Scientist: The binder covers a stretch of β-strands and neighbouring loops on 5-hydroxyisourate hydrolase, out to the chain's C-terminus.

The target is: MGSEAKHDPKTATLSSHVLDTSLGTPGKALSMKLFVQNEDGSYKALSSHKTNSDGRVKGFPTLVAGVYKLVFDTDGYYKAMNTECFYPECSVVFRTKLGEHYHVPLLVSPFGYTTYRGS

The starting nanobody is: EVQLVESGGGLVQPGGSLRLSCAASGFTYSIGVMAWFRQAPGKEREGVSGIFLDNGSTYYADSVKGRFTISSDNAKNTVYLQMNSLRPEDTAVYYCARFNIERSKGKDATIKSYWGKGTLVTVSS

Structure prediction before any mutation:
């Protein structure tokens, strides 16, 4: 049994975690928005979130199979610290299948970011 | 066993140069961020520079831009900090850090931070 708990076969679930690599600490109070892709390729806003003191988001809605976009407001985050950020935003577009869990982490600095789905 | 081992610290005159190395071992991941931090006596630890291992993107604190250069040699699992035009205010213990995204058995993925023991750099005449 892996790190994902049993999932409802009719839904997908999502989590996220942010670390600020320039400070070496969790990316606290970082805002993000979740979007779902419509059939015409446009995106519809689904929910908004802010990371907690551990750099995590609790309470993403459950999802269905589809294409989603998670947009991290890295500019707003660094602007609150009077730090210039190269990225107006950072985004991750990903596909979901029913019955699976997706973790979308972000390692971020003012001039770079990386993410990957851990297996 | 996971280890980060810094080397290359020492005494150098103002205007001089020094190259720090951080050898990483025991990591099963080639993705992540390697970074240098420093702490001078009586001050809080501050970020100096970092490099994203997957794409080579780098970042620098304003106080070191143009003087310090971070680089990586992935074949040796080693990151370097070339420090030029050194000033007395660069005197500090320099720490290597690594930030990875890791999955623990039976748990969600998490971000893990690893720290070396540090190497002392003294800039004095």
């Amino acid at each position: 049994m892996g790190s994902e708990a049993k999932h409802d076969p009719k839904t997908a679930t999502l989590s996220s975690h942010v670390l600020d690599t320039s400070l070496g600490t969790p990316g606290k109070a970082l805002s993000m928005k979740l979007f779902v892709q419509n059939e015409d390729g446009s995106y519809k806003a689904l929910s908004s979130h802010k990371t907690n003191s551990d750099g995590r988001v609790k309470g993403f809605p459950t999802l269905v199979a589809g294409v989603y976009k998670l947009v991290f407001d890295t500019d707003g985050y660094y602007k609150a610290m009077n730090t210039e950020c190269f990225y107006p935003e950072c985004s991750v577009v990903f596909r979901t299948k029913l019955g699976e869990h997706y973790h979308v982490p972000l390692l971020v600095s003012p001039f770079g970011y990386t993410t990957y789905r851990g297996s | 066993e996971v280890q980060l081992v810094e080397s290359g610290g020492g005494l150098v005159q103002p205007g001089g140069s020094l190259r720090l190395s951080c050898a990483a071992s025991g990591f099963t991941y080639s993705i992540g961020v390697m970074a240098w931090f420093r702490q001078a006596p009586g001050k809080e630890r501050e970020g100096v520079s970092g490099i994203f291992l997957d794409n080579g993107s780098t970042y620098y604190a304003d106080s070191v831009k143009g003087r310090f250069t971070i680089s990586s040699d992935n074949a040796k699992n080693t990151v370097y900090l070339q420090m030029n035009s050194l000033r007395p205010e660069d005197t500090a213990v320099y720490y290597c850090a690594r930030f990875n995204i890791e999955r623990s058995k039976g748990k969600d993925a998490t971000i893990k931070s690893y720290w070396g023991k540090g190497t002392l750099v003294t800039v004095s005449s």

Colleague: Numbering runs sequentially along each chain, with no antibody scheme. Every structure and binding outcome here is computed, not measured.

Scientist: Evaluate N55S+T58V+S104E: better, worse or equivalent? Binder Asn55 and Thr58 graze target Tyr113 and Phe111, and Ser104 has no steady contact.

Colleague: Predicted equivalent, so the start remains the running best. Val58 still grazes Phe111, and the other two make no lasting contact, suggesting peripheral positions.

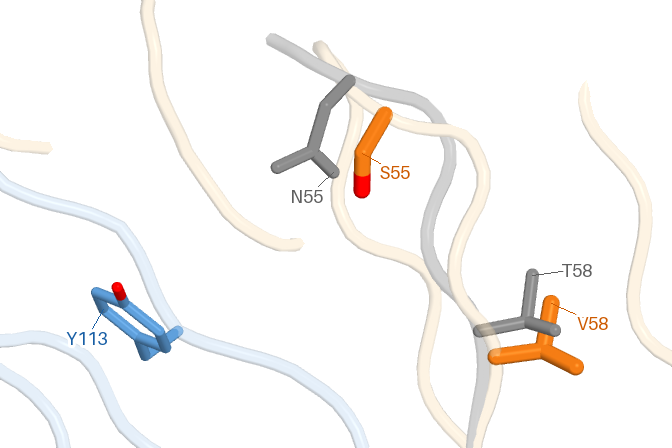
T58V and N55S with target Tyr113, old side chains in gray, new ones in orange and target residues in blue. In every panel, a dashed line is a polar contact in that particular model; the discussion ignores those that don't recur across predictions.

Scientist: How would you categorise Y59T+I101W? Binder Tyr59 hydrogen-bonds to target Thr21 and packs against Ser22, Ser109 and Phe111. Ile101 rests on target Pro105, Leu107 and Tyr116.

Colleague: Strongly affinity-reducing in the prediction, with no reliable placement of the binder. Threonine may be too short or tryptophan too bulky; the pair can't be separated.

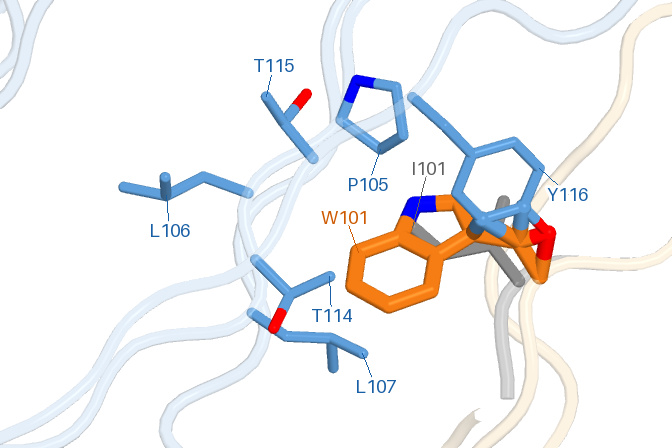
I101W with target Pro105, Leu107, Tyr116 and neighbours.

Scientist: Keep or drop S57A+E102L+T110E? Binder Ser57 brushes target Phe111 and Gly112, Glu102 has no steady partner, and Thr110 hydrogen-bonds to target Arg56.

Colleague: Keep it as the running best; predicted binding improves. Glu110 forms a salt bridge with Arg56, a plausible cause, though the edit isn't isolated. Ala57 and Leu102 touch little or nothing. Binder Phe99 also reaches target Leu107, while binder Arg103 now lies near target Arg117.

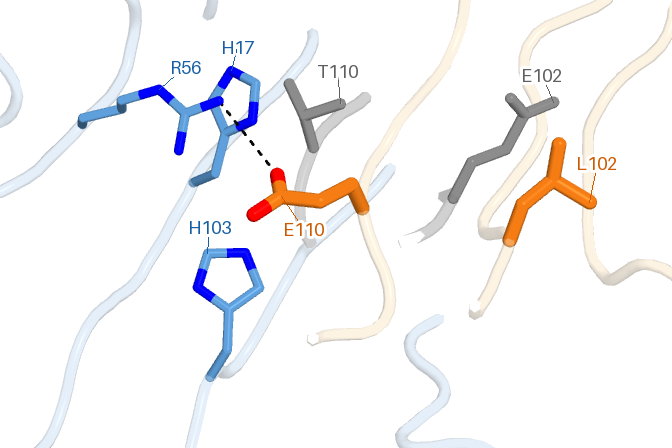
T110E and E102L with target His17, Arg56 and His103.

Scientist: Does R103N damage the interface? Besides neighbouring Arg117, that arginine packs against target Gly118.

Colleague: No, it likely benefits binding and becomes the running best. Asn103 keeps the Gly118 contact, and removing the positive charge probably relieves repulsion.

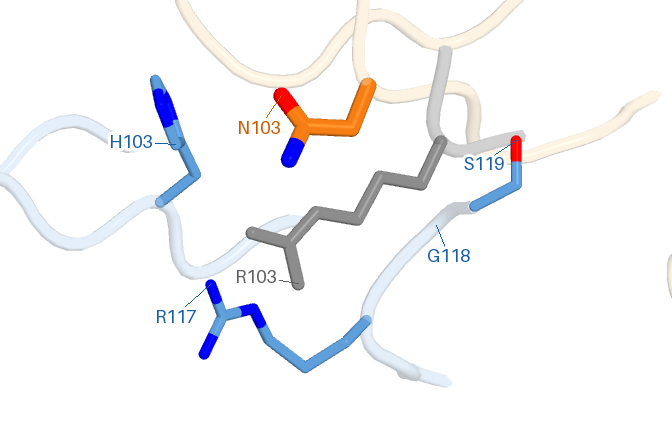
R103N with target His103, Arg117, Gly118 and Ser119.

Scientist: With N100D+S104V+A109H, would the binder hold more firmly? Binder Asn100 grazes target Tyr116, Ser104 is free, and Ala109 sits against target His103 with a backbone hydrogen bond.

Colleague: No, far less firmly in the model, so we discard it. His109 keeps that bond and meets target Gly118, while Asp100 and Val104 find no partner. Binder Ile101 loses its backbone bond to Tyr116, so CDR3 may have shifted.

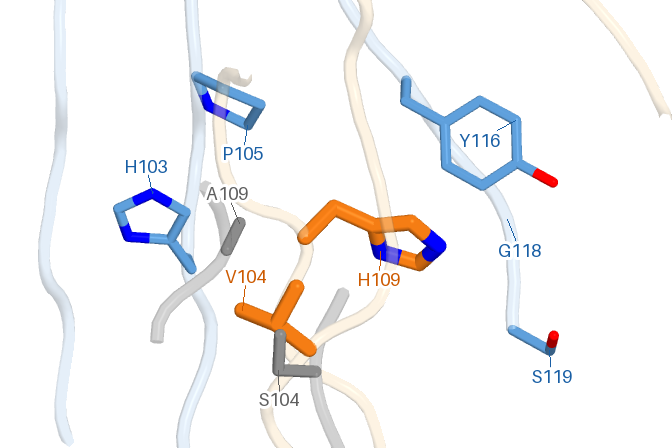
A109H and S104V with target His103, Pro105, Tyr116, Gly118 and Ser119.

Scientist: How does Y59H+I101D+D108N compare? Binder Tyr59 bonds to target Thr21, Ile101 covers the patch around target Pro105 and Leu107, and Asp108 hydrogen-bonds to target His101.

Colleague: A far worse predicted binder, so the running best stands. Asn108 keeps its bond, but His59 loses both bonds to Thr21, and Asp101 retains only its backbone bond to Tyr116. A carboxylate probably suits that hydrophobic patch poorly.

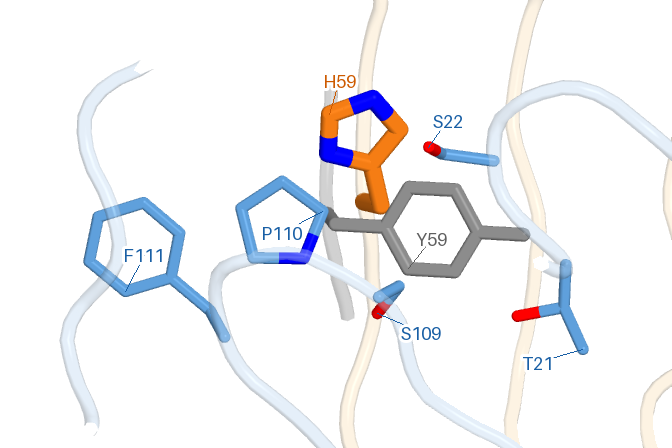
Y59H with target Thr21, Ser22, Ser109, Pro110 and Phe111.

Scientist: Categorise N100D+L102V. Binder Asn100 and Leu102 only skim target Tyr116 and Gly118.

Colleague: Affinity-enhancing by prediction, and the new running best. Asp100 hydrogen-bonds to Tyr116, Val102 skims target Ser119, and binder Asn103 gains a bond to Gly118's backbone. Those bonds may explain it, although Asp100 made none in its earlier combination.

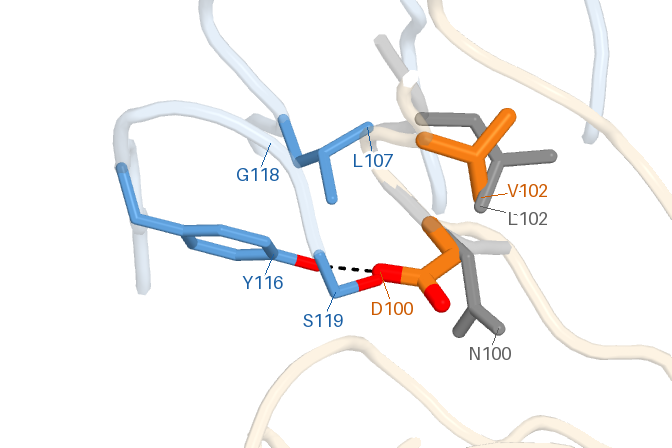
N100D and L102V with target Leu107, Tyr116, Gly118 and Ser119.

Scientist: Would you keep Y29F+A57S+S104V+A109H? Binder Tyr29 and Ser104 lack steady contacts, Ala57 brushes target Phe111 and Gly112, and Ala109's backbone bonds to target His103.

Colleague: Yes, modelled binding improves, and it becomes the running best. His109 packs against and hydrogen-bonds to target Arg117 and Gly118, though binder Asn103 loses its Gly118 bond. The other three edits add no contacts. Histidine is the likeliest contributor, but S104V+A109H also appeared in a poor variant, so the surrounding loop seems to matter.

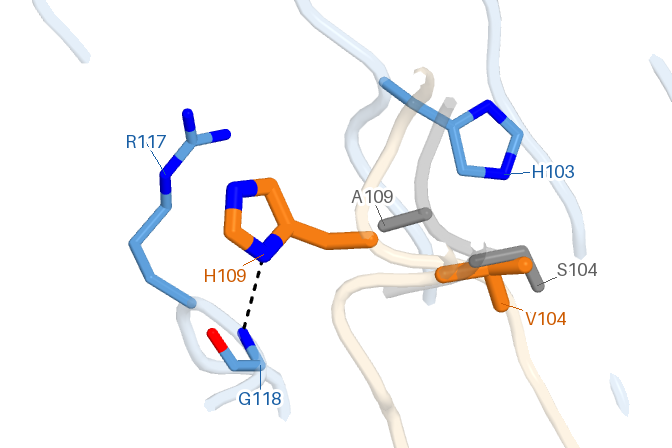
A109H and S104V with target His103, Arg117 and Gly118.

Scientist: Does I31Y+Y59S+D100A+H109Q harm the interface? Binder Ile31 and Asp100 contact target Tyr116, Tyr59 bonds to target Thr21, and His109 to target Arg117 and Gly118.

Colleague: Yes, binding likely suffers, so it isn't carried forward. Tyr31 still meets Tyr116, and Gln109 bonds to target His103 and Gly118. But the hydrogen bonds to Thr21 and Arg117 disappear, along with Asp100's to Tyr116, and any of these losses could matter.

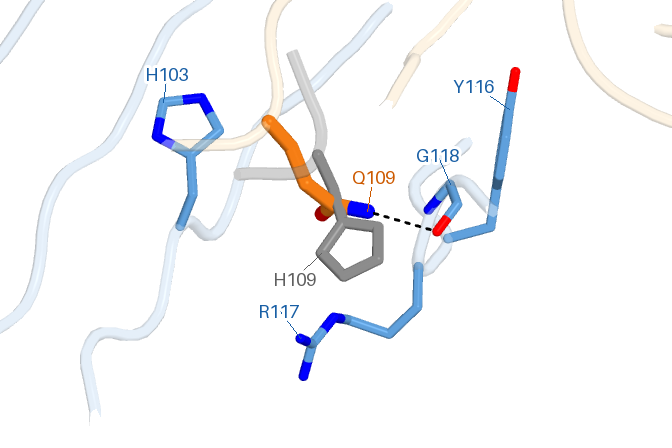
H109Q with target His103, Tyr116, Arg117 and Gly118.

Scientist: Would R98K give a firmer hold? Binder Arg98 just brushes target Tyr116.

Colleague: No, the predicted hold is weaker, and arginine stays. Lys98 has no steady contact, and binder Glu110 comes off target His103. Such small changes explain little; arginine may support the loop's shape.

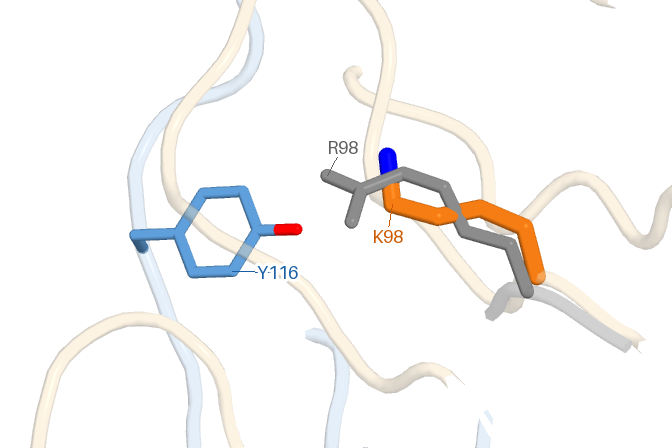
R98K with target Tyr116.

Scientist: Evaluate N103I+H109P. Binder Asn103 makes a backbone bond with target Ser119, and His109 engages target Arg117 and Gly118.

Colleague: Predicted far worse, and set aside. Ile103 contacts target Tyr116 instead, and Pro109 touches Arg117 without bonding. Binder Gly32 and Asp100 lose their bonds to Tyr116 too. Proline cannot donate a hydrogen bond and may also distort the loop.

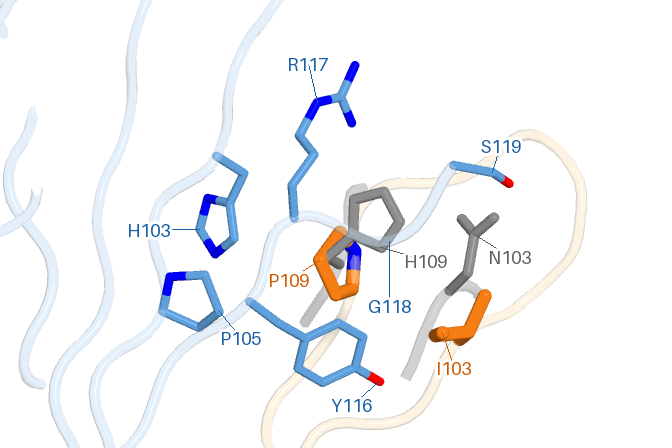
H109P and N103I with target His103, Pro105 and Tyr116 through Ser119.

Scientist: Which category fits I31L+F52H+S57M? Binder Ile31 touches target Tyr116, Phe52 lies across target Ser109 and Gly112 through Thr114, and Ser57 grazes target Phe111.

Colleague: Affinity-reducing in the model, so nothing changes. Leu31 keeps its contact, Met57 packs against Phe111, and His52 hydrogen-bonds to Ser109, Gly112 and Thr114. The contacts don't explain the decline; perhaps those bonds fail to repay the cost of burying a polar ring.

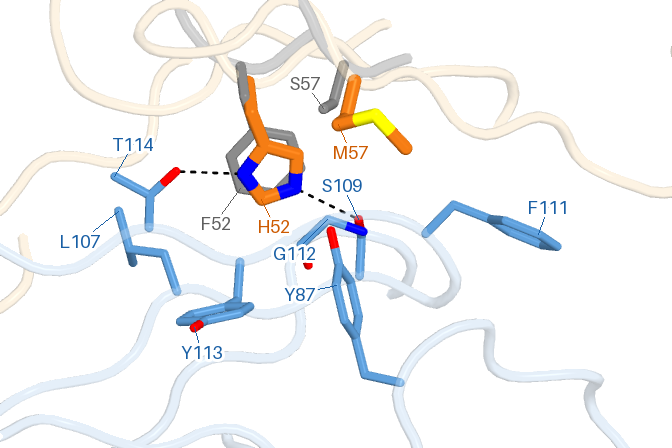
F52H and S57M with target Ser109, Phe111, Gly112, Thr114 and neighbours.

Scientist: Keep or drop V33G+N103R+H109M? Binder Val33 sits on target Thr21 and Leu107, Asn103 bonds to target Ser119, and His109 to target Arg117 and Gly118.

Colleague: Drop it; predicted binding falls sharply. Gly33 hardly reaches Leu107, Arg103 loses the Ser119 bond, and Met109 leaves Arg117 for target Arg56 and His103. Two bonds to target Tyr116 also go. Lost packing and lost hydrogen bonds probably both contribute.

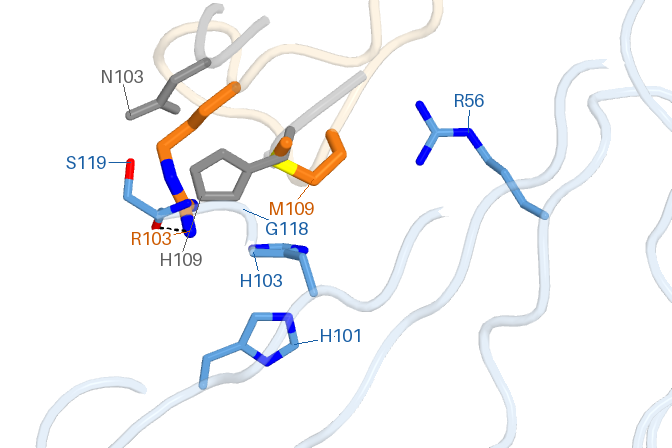
H109M and N103R with target Arg56, His101, His103, Gly118 and Ser119, the old binder laid onto the new pose.

Scientist: Is Y59K+I101L+E110L damaging? Binder Tyr59 bonds to target Thr21, Ile101 covers target Pro105 and Leu107, and Glu110 pairs with target Arg56.

Colleague: Yes, binding likely suffers greatly, so we leave it. No dependable pose emerges from which to read contacts. Leucine at 110 cannot form the salt bridge, but three well-connected positions change together.

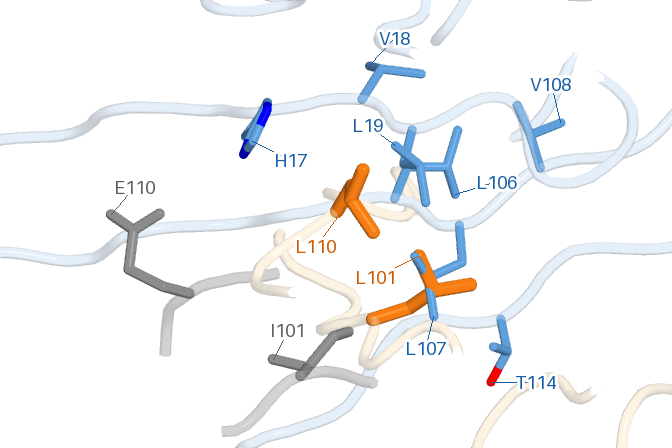
I101L and E110L with target His17, Leu19, Leu107 and neighbours, the variant laid onto the earlier design's pose.

Scientist: With S113G, would the binder hold tighter? Binder Ser113 lightly touches target Leu19.

Colleague: No, less tightly by prediction, so serine stays. Gly113 has no steady contact. Despite some gains elsewhere, binder His109 loses target Arg117 and binder Phe99 loses target Leu107. Glycine may loosen CDR3.

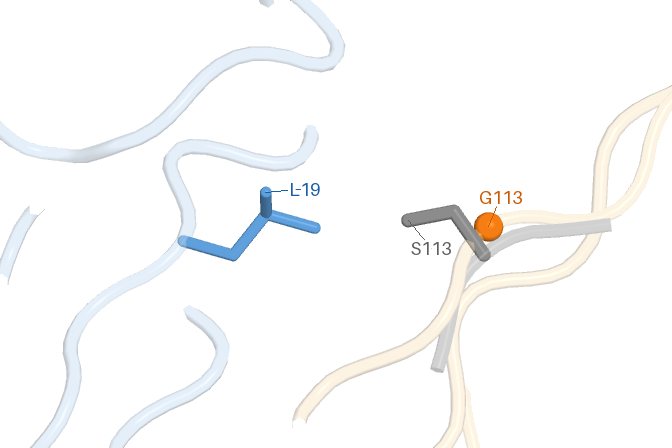
S113G with target Leu19.

Scientist: Which design is best overall?

Colleague: The one carrying Y29F+N100D+E102V+R103N+S104V+A109H+T110E. It is predicted to bind far better than the start, with a confidently modelled interface.

Its sequence is: EVQLVESGGGLVQPGGSLRLSCAASGFTFSIGVMAWFRQAPGKEREGVSGIFLDNGSTYYADSVKGRFTISSDNAKNTVYLQMNSLRPEDTAVYYCARFDIVNVKGKDHEIKSYWGKGTLVTVSS

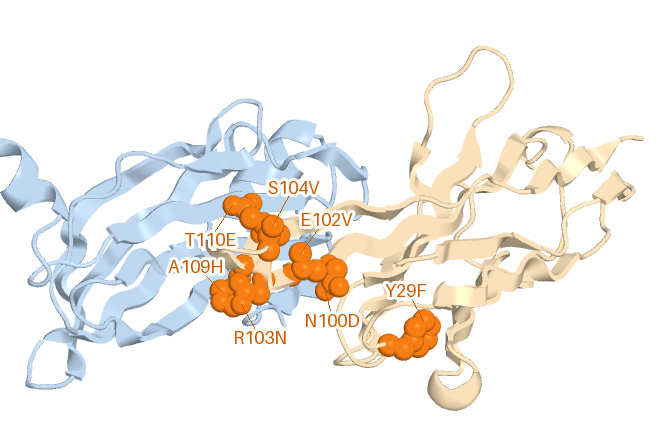
The whole final complex, target pale blue and binder pale orange, with side chains that differ from the start as orange spheres.

Scientist: What does this target want from a binder?

Colleague: The predictions favor hydrophobic binder residues Val33, Phe99, Ile101 and Ile111 over the target's Leu19, Pro105 and Leu107 patch. Aromatic Phe37, Phe52 and Tyr59 flank them, with Tyr59 hydrogen-bonding to target Thr21.

Around that core, they favor polar partners: binder Glu110 for target Arg56, Asp100 for Tyr116, His109 for Arg117 and Gly118, and neutral Asn103 by Ser119. They disfavor arginine at binder position 103, lysine at 98 and glycine at 113. Replacing binder Tyr59 or Ile101 also looks risky, although those edits always came with others.